The target is a bacterial cytidine deaminase.

Target sequence: MFSNQDLTLKERDLISKAREAKDKAYAPYSKFKVGAAVLTKEGKIYTGCNIENASFGLTVCAERVAIFKALSEGERRIETLAVIADVDEPVSPCGACRQVILELAKGAKILLSNKDGSQVIKTTPEELLPYGFTL

Starting nanobody, numbered sequentially along its chain: EVQLVESGGGLVQPGRSLTLSCAASGFTFRDPDEGWYRQAPGKQRELVAAILGRLKVYADSVKGRFTISRDNAKNSIYLQMNSLRPEDTALYYCARRDIFGGHYGEKYWGQGTQVTVSS

Predicted structure:
Amino acid sequence: MFSNQDLTLKERDLISKAREAKDKAYAPYSKFKVGAAVLTKEGKIYTGCNIENASFGLTVCAERVAIFKALSEGERRIETLAVIADVDEPVSPCGACRQVILELAKGAKILLSNKDGSQVIKTTPEELLPYGFTL
Amino acid sequence: EVQLVESGGGLVQPGRSLTLSCAASGFTFRDPDEGWYRQAPGKQRELVAAILGRLKVYADSVKGRFTISRDNAKNSIYLQMNSLRPEDTALYYCARRDIFGGHYGEKYWGQGTQVTVSS
Repeated sequence: MFSNQDLTLKERDLISKAREAKDKAYAPYSKFKVGAAVLTKEGKIYTGCNIENASFGLTVCAERVAIFKALSEGERRIETLAVIADVDEPVSPCGACRQVILELAKGAKILLSNKDGSQVIKTTPEELLPYGFTL
Repeated sequence: EVQLVESGGGLVQPGRSLTLSCAASGFTFRDPDEGWYRQAPGKQRELVAAILGRLKVYADSVKGRFTISRDNAKNSIYLQMNSLRPEDTALYYCARRDIFGGHYGEKYWGQGTQVTVSS
């Protein structure tokens, strides 16, 4: 587990962008706000936040919002994904987001942050979903 | 309803080992975040070790000495504590947060098991 001072400036900036996005979350049901930011190999940043629905299966995680924005703009190579939640310790993506991360953020660095960036987990898509479906 | 029951705490001499167990019961979703926390007298509760999916993470103070593991058949997690030090003395809690779709459930805590490391 890493502290903020063990992060590069690019990593800190990406977490900061994810935190700004977290504050825009639509989470009236869980009250649990999550933000995400994608840095592409081309140097572009795309952000997302969780958007809940009363039908829980229709909720879209922050990670998917950010990844889908990047891909919908034509980006194909994700370098880093940062995820931050408004809690004291890092949380992992849900199972659906782990599968999307495995397929669409292959080779990326994954940063899972607590609310203030004082604890950050650095990991990979494969470590998050070691038995995920790949073709 | 999820219930978490810790066991395995006790009084041990420095340098010895203990294994803590945390049995979960009740309905749960797949892929929970689970972990061990500890709280020493007069201090804030701190994360000791966690399992996030298959990723295992440790506090720096215990890395190399403690090992977290999960037995899915028993719906249990364990903390193997080797080379115990007096500063490991604390009330140890297990905790679990179920994650289902894009919804993050409430965090459940056990009642804690005391570990005391003293000569």

All structures and binding effects here are computed estimates, untested by experiment.

## Mutant 1

Problem: Would you expect L55T, in CDR2, to help this binder engage the target?

Solution: Yes, it is predicted to help greatly. The starting binder cannot be placed reliably, whereas Thr55 rests against target Thr123 and hydrogen-bonds to it. A small hydroxyl-bearing side chain probably suits this polar spot better than leucine. This mutant becomes the current lead.

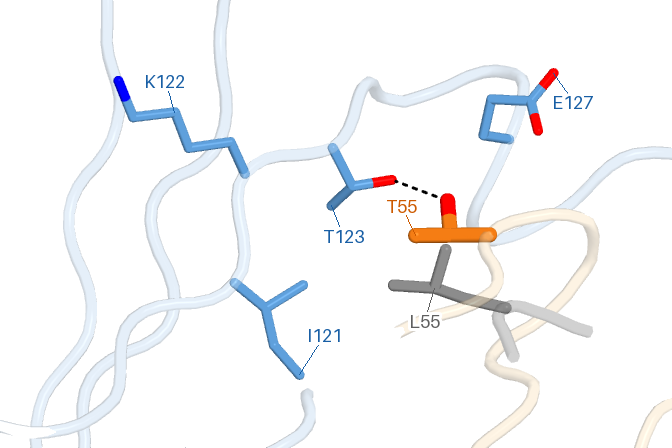
L55T near target Thr123 and Glu127, with the old side chain gray, the new one orange and target residues blue. Here and below, any dashes link polar atoms that lie close in one sampled model; the description keeps to bonds found in a majority of the models.

## Mutant 2

Problem: If the binder carried R97F and Y104H in CDR3, would binding get stronger?

Solution: No, it is predicted to weaken. Binder Phe97 packs against target Ser92 and Pro93, removing a charge repulsion with target Arg98 but sacrificing hydrogen bonds to Ser92. Binder Tyr104 touches target Phe32, Val34, Cys61 and Val91 and hydrogen-bonds to Glu63; histidine keeps only Phe32. Binder Thr55 also loses its hold. Either edit could be responsible, and neither is kept.

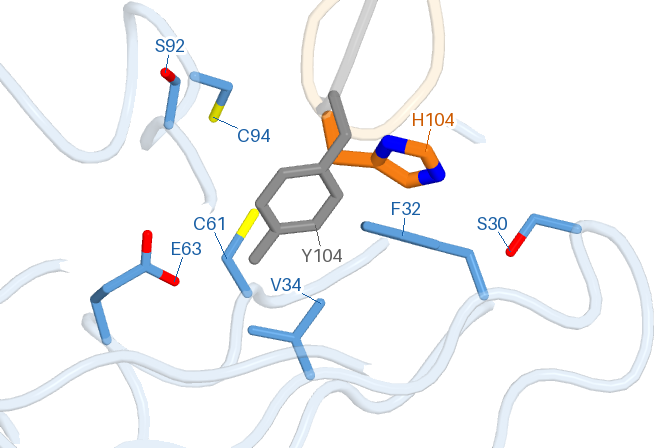
Y104H among target Phe32, Val34, Cys61 and Glu63.

## Mutant 3

Problem: Does Y104I alone make the association less stable?

Solution: Yes, the modeled association is less stable, so the current lead stands. Isoleucine retains only target Phe32 from tyrosine's partners. It probably lacks the ring's reach, and it has no hydroxyl to offer target Glu63.

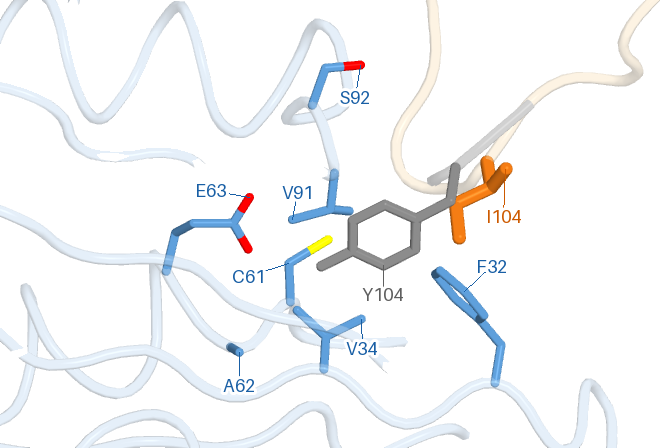
Y104I beside target Phe32, Glu63 and Val91.

## Mutant 4

Problem: Does V57A in CDR2, with G102N and Y104I in CDR3, give the target a stronger partner than the current lead?

Solution: Yes, a stronger partner is predicted. Where binder Gly102 only grazes the target, asparagine's amide hydrogen-bonds to target Arg64 and the backbone of Phe56, Gly57 and Thr59. Binder Gly101 gains a backbone bond to target Ala96. Binder Ala57 keeps target Ile121 but loses Met1, and Ile104 again reaches only target Phe32. Since Y104I hurts alone, one or both companions apparently outweigh it. All three edits enter the current lead.

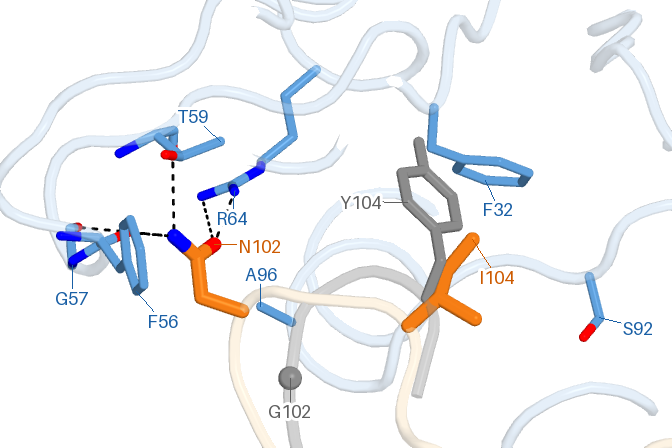
Y104I and G102N with target Phe32, Phe56, Gly57, Thr59 and Arg64.

## Mutant 5

Problem: What is F100Y, in CDR3, likely to do to binding?

Solution: Likely nothing, according to the prediction. Neither ring makes lasting contact with the target, so the added hydroxyl seems to have no partner. The edit is not kept.

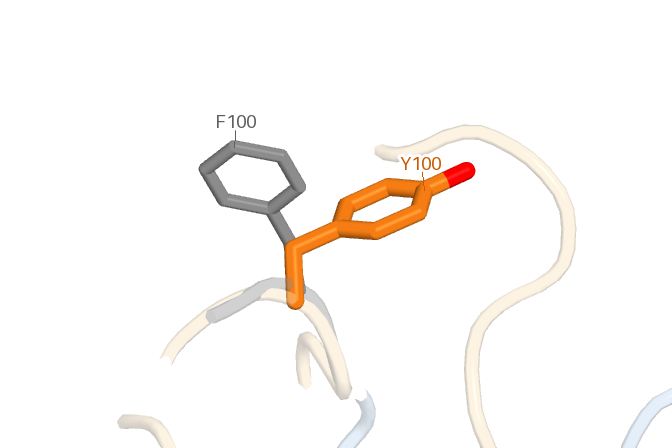
F100Y, with no target residue near enough to draw.

## Mutant 6

Problem: Is P32S, in CDR1, bad news for binding?

Solution: No, the predicted news is neutral. Neither proline nor serine engages the target steadily. Binder Ile99 and Phe100 gain packing against target Gly95 while binder Gly101 loses its bond to target Ala96, perhaps an even trade. The current lead keeps proline.

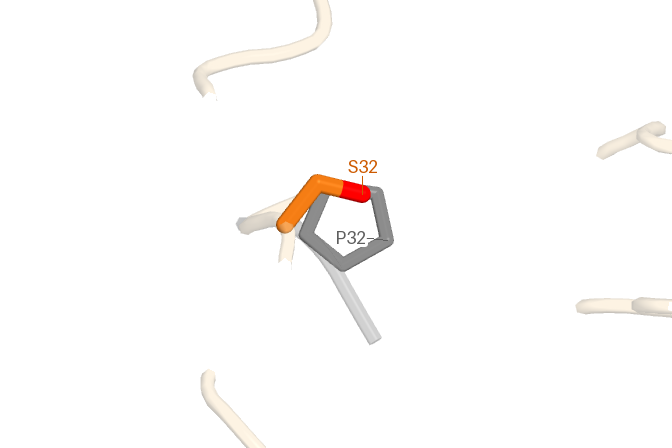
P32S, with no target residue within drawing range.

## Mutant 7

Problem: Would you expect T55L in CDR2, with I99G and I104Y in CDR3, to help engagement?

Solution: No, they are predicted to hinder it severely, leaving no reliable binding arrangement. In the current lead, Thr55 hydrogen-bonds to target Thr123 and Glu127, which leucine's side chain cannot do. Binder Ile99 bonds to the backbone of target Gly95 and leans on Arg98; glycine removes that side chain and may loosen the loop. The first mutant makes T55L a natural suspect, though it is not isolated here. All three are dropped.

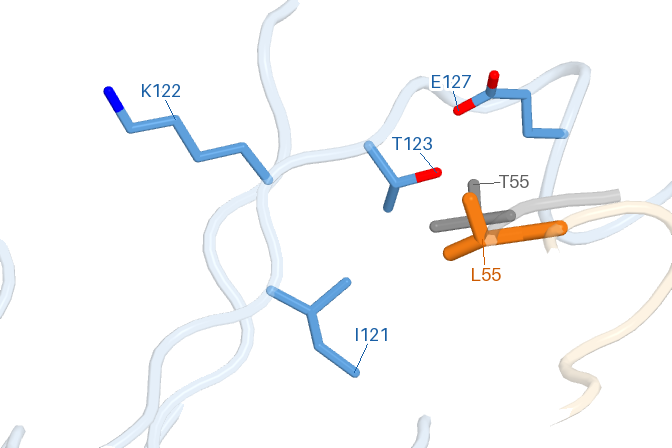
T55L beside target Thr123 and Glu127.

## Mutant 8

Problem: If CDR2 carried R54S, A57E and Y58F, would binding get stronger?

Solution: No, it is expected to weaken sharply, and the binder's placement becomes uncertain. In the current lead, Arg54 lies against target Glu127 and Pro130, Ala57 against target Ile121, and Tyr58 just brushes target Met1. A charged glutamate beside hydrophobic Ile121 is a plausible cause, but the other edits may contribute. None is retained.

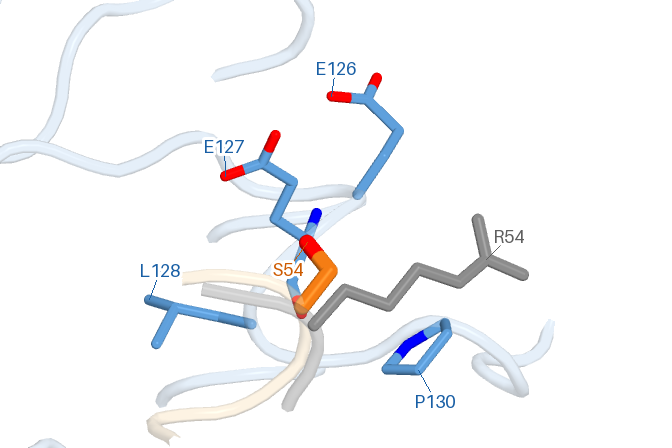
R54S laid onto the earlier design's pose, near target Glu127 and Pro130.

## Mutant 9

Problem: Do D33H in CDR1, L52N in CDR2 and I104Y in CDR3 make the association less stable?

Solution: Yes, far less stable in the model, with no dependable pose. Binder Asp33 hydrogen-bonds to target Ser92 and forms a salt bridge with Arg98, and histidine lacks that negative charge. Binder Leu52 packs against target Ser92 and Ile121, a role polar asparagine may fill poorly. Restoring Tyr104 does not rescue the combination, and the current lead stands.

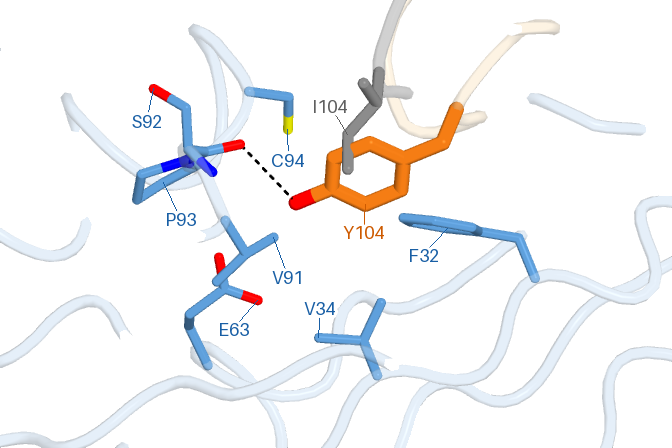
I104Y near target Phe32, Val34, Glu63 and Val91.

## Mutant 10

Problem: Does N102Y, in CDR3, give the target a stronger partner?

Solution: No, an equivalent one is predicted. Tyrosine gives up asparagine's hydrogen bonds and merely skims target Cys94. The contacts do not explain why this costs so little, which cautions against crediting those bonds for the fourth mutant's gain. Binder Asn102 stays.

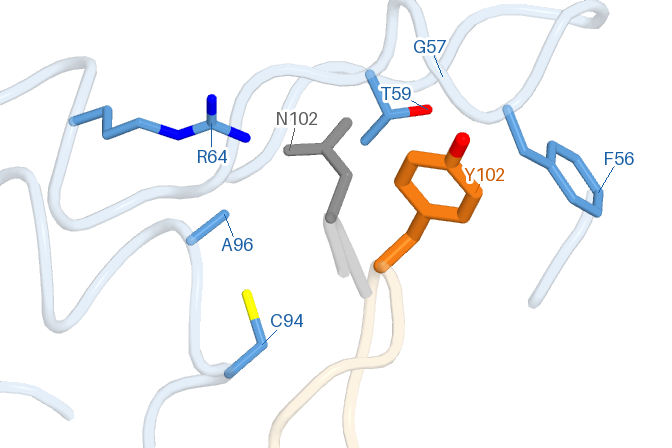
N102Y with target Phe56, Arg64 and Cys94.

## Mutant 11

Problem: What are D31P in CDR1 and R97D in CDR3 likely to do to binding?

Solution: They are predicted to diminish it greatly. Binder Asp31 lightly touches target Pro130 and Tyr131, and binder Arg97 grazes target Ser92; neither replacement holds a contact. The binder shifts, gaining contacts around the target's N-terminus but losing the CDR3 backbone bonds to target Gly95 and Ala96. Proline's rigidity or the charge reversal may reshape the loops. Both edits are discarded.

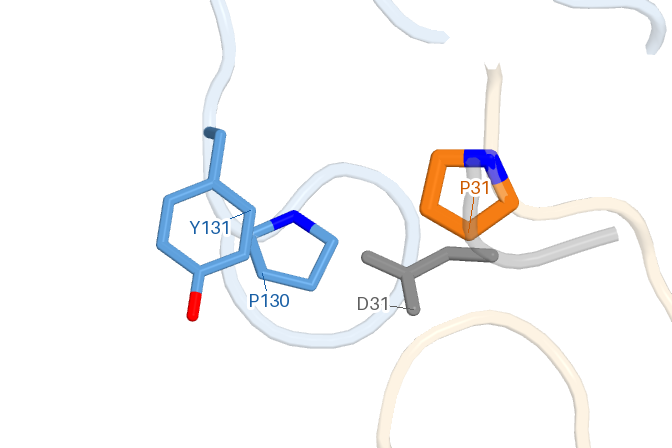
D31P next to target Pro130 and Tyr131.

## Mutant 12

Problem: Is R54N, in CDR2, bad news for binding?

Solution: No, it is expected to be neutral. Both residues make a backbone hydrogen bond to target Glu127 and pack against Glu127 and Pro130. A main-chain bond presumably needs neither arginine's length nor its charge. The current lead is unchanged.

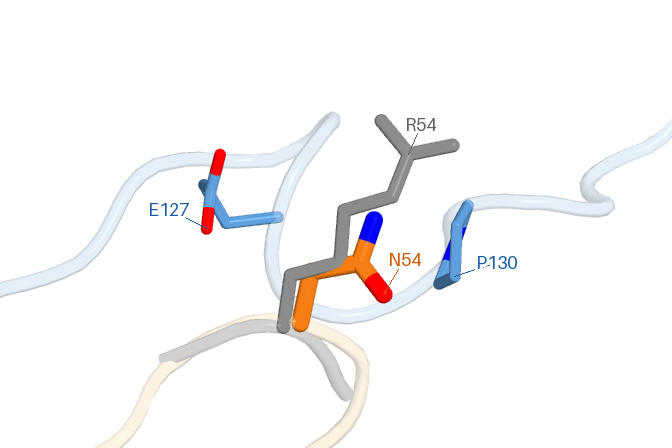
R54N alongside target Glu127 and Pro130.

## Mutant 13

Problem: Would you expect E34D in CDR1 and A59I in CDR2 to help engagement?

Solution: Yes, they are predicted to help. Binder Ala59 hardly reaches target Met1, while the larger isoleucine packs against it, joined by the binder's framework Leu47. This hydrophobic cluster may explain the gain. Binder position 34 has no steady contact before or after, though an indirect effect remains possible. Both edits join the current lead.

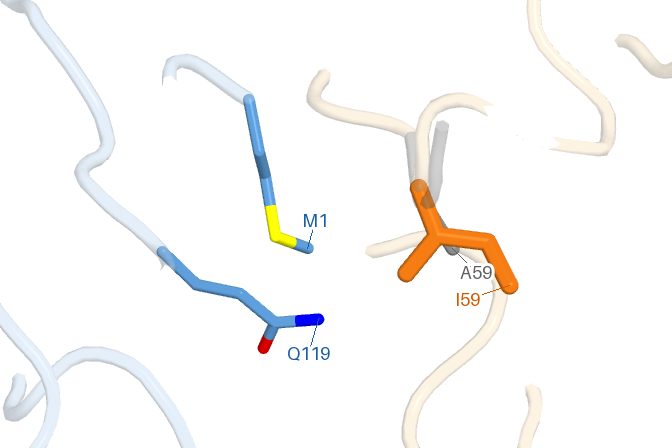
A59I with target Met1 and Gln119.

## Mutant 14

Problem: If the binder carried D33L in CDR1, L52I in CDR2 and K107Y in CDR3, would binding get stronger?

Solution: No, predicted binding falls steeply, and no trustworthy pose emerges. The edits remove the charges that pair binder Asp33 with target Arg98 and binder Lys107 with target Glu89, and change the branching that faces target Ile121. Lost salt bridges are a likely explanation, although each edit's share is unknown. The current lead stays.

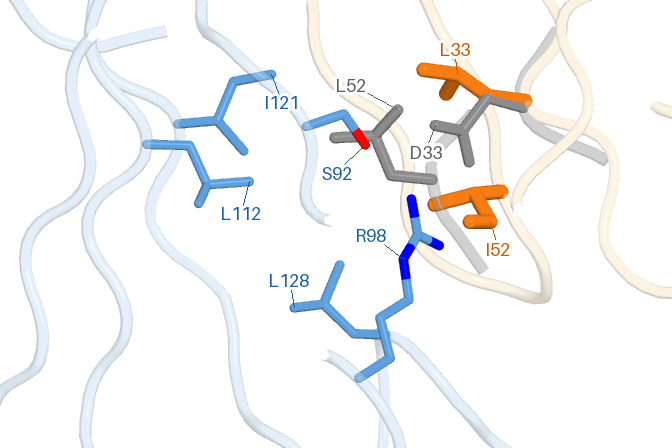
L52I and D33L laid onto the earlier design's pose, near target Ser92, Arg98 and Ile121.

## Mutant 15

Problem: Does T55Y in CDR2, with G101W and N102W in CDR3, make the association less stable?

Solution: Yes, computed stability drops drastically, and the binder finds no convincing position. Large rings replace the hydrogen-bonding side chains of binder Thr55 and Asn102, along with Gly101, whose backbone bonds to target Gly95 and Ala96. Crowding seems plausible. Because position 102 tolerates tyrosine, suspicion leans toward the other sites, though tryptophan is larger still. None is kept.

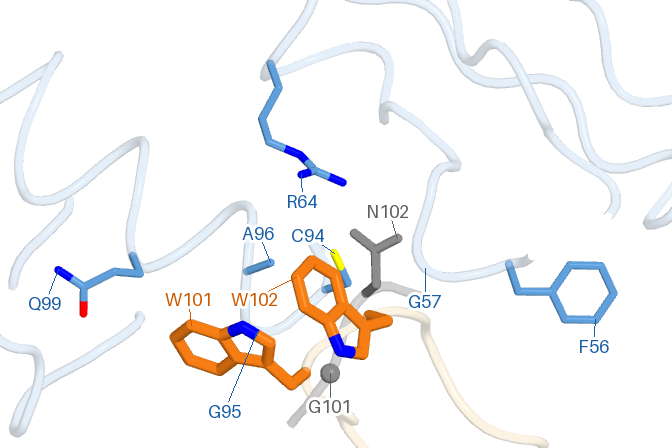
N102W and G101W near target Phe56, Arg64, Gly95 and Ala96.

## Mutant 16

Problem: Does D33E, in CDR1, give the target a stronger partner than the current lead?

Solution: No, a far weaker one is predicted, with no reliable placement. Glutamate preserves the charge but adds a methylene group. The bonds from binder Asp33 to target Ser92 and Arg98 therefore seem to depend on exactly where the carboxylate sits. Aspartate stays.

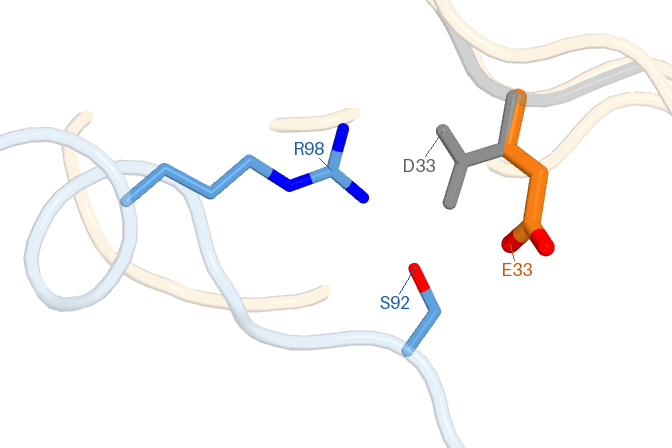
D33E laid onto the earlier design's pose, beside target Ser92 and Arg98.

## What the predictions favor

The best design is mutant 13, carrying L55T, V57A, G102N, Y104I, E34D and A59I. Its interface is modeled confidently, and it is predicted to bind far better than the start.

Final sequence: EVQLVESGGGLVQPGRSLTLSCAASGFTFRDPDDGWYRQAPGKQRELVAAILGRTKAYIDSVKGRFTISRDNAKNSIYLQMNSLRPEDTALYYCARRDIFGNHIGEKYWGQGTQVTVSS

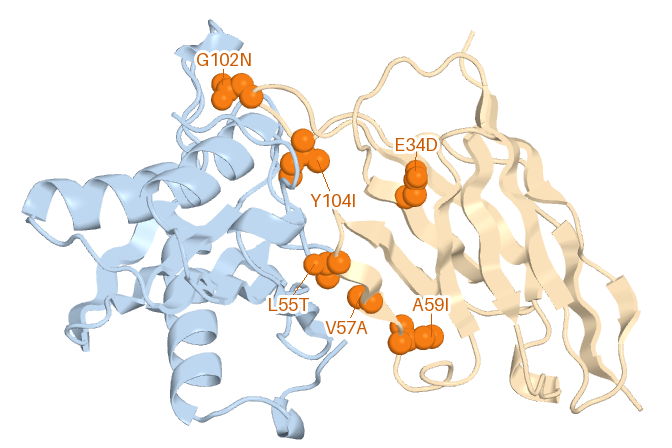
The whole final complex, with the target pale blue, the binder pale orange and side chains differing from the start as orange spheres.

The predictions most clearly favor short polar side chains at two binder positions: threonine at 55, facing target Thr123 and Glu127, and aspartate at 33, facing target Ser92 and Arg98. Combined edits suggest keeping binder Leu52 and Ala57 nonpolar against target Ile121, a larger hydrophobic residue at 59 against target Met1, and a positive charge at 107 opposite target Glu89.

In CDR3, they favor preserving the backbone bonds from Ile99 and Gly101 to the target's Gly95–Ala96 segment. Tyrosine beats isoleucine at binder position 104 when compared alone, even though the best design carries isoleucine. Binder positions 32, 54, 100 and 102 each tolerate a substitution.

Avoid lengthening binder Asp33 or putting leucine at 55, and be wary of combinations that remove salt bridges, crowd Gly101, place a charge against target Ile121, or alter binder Asp31 and Arg97 together.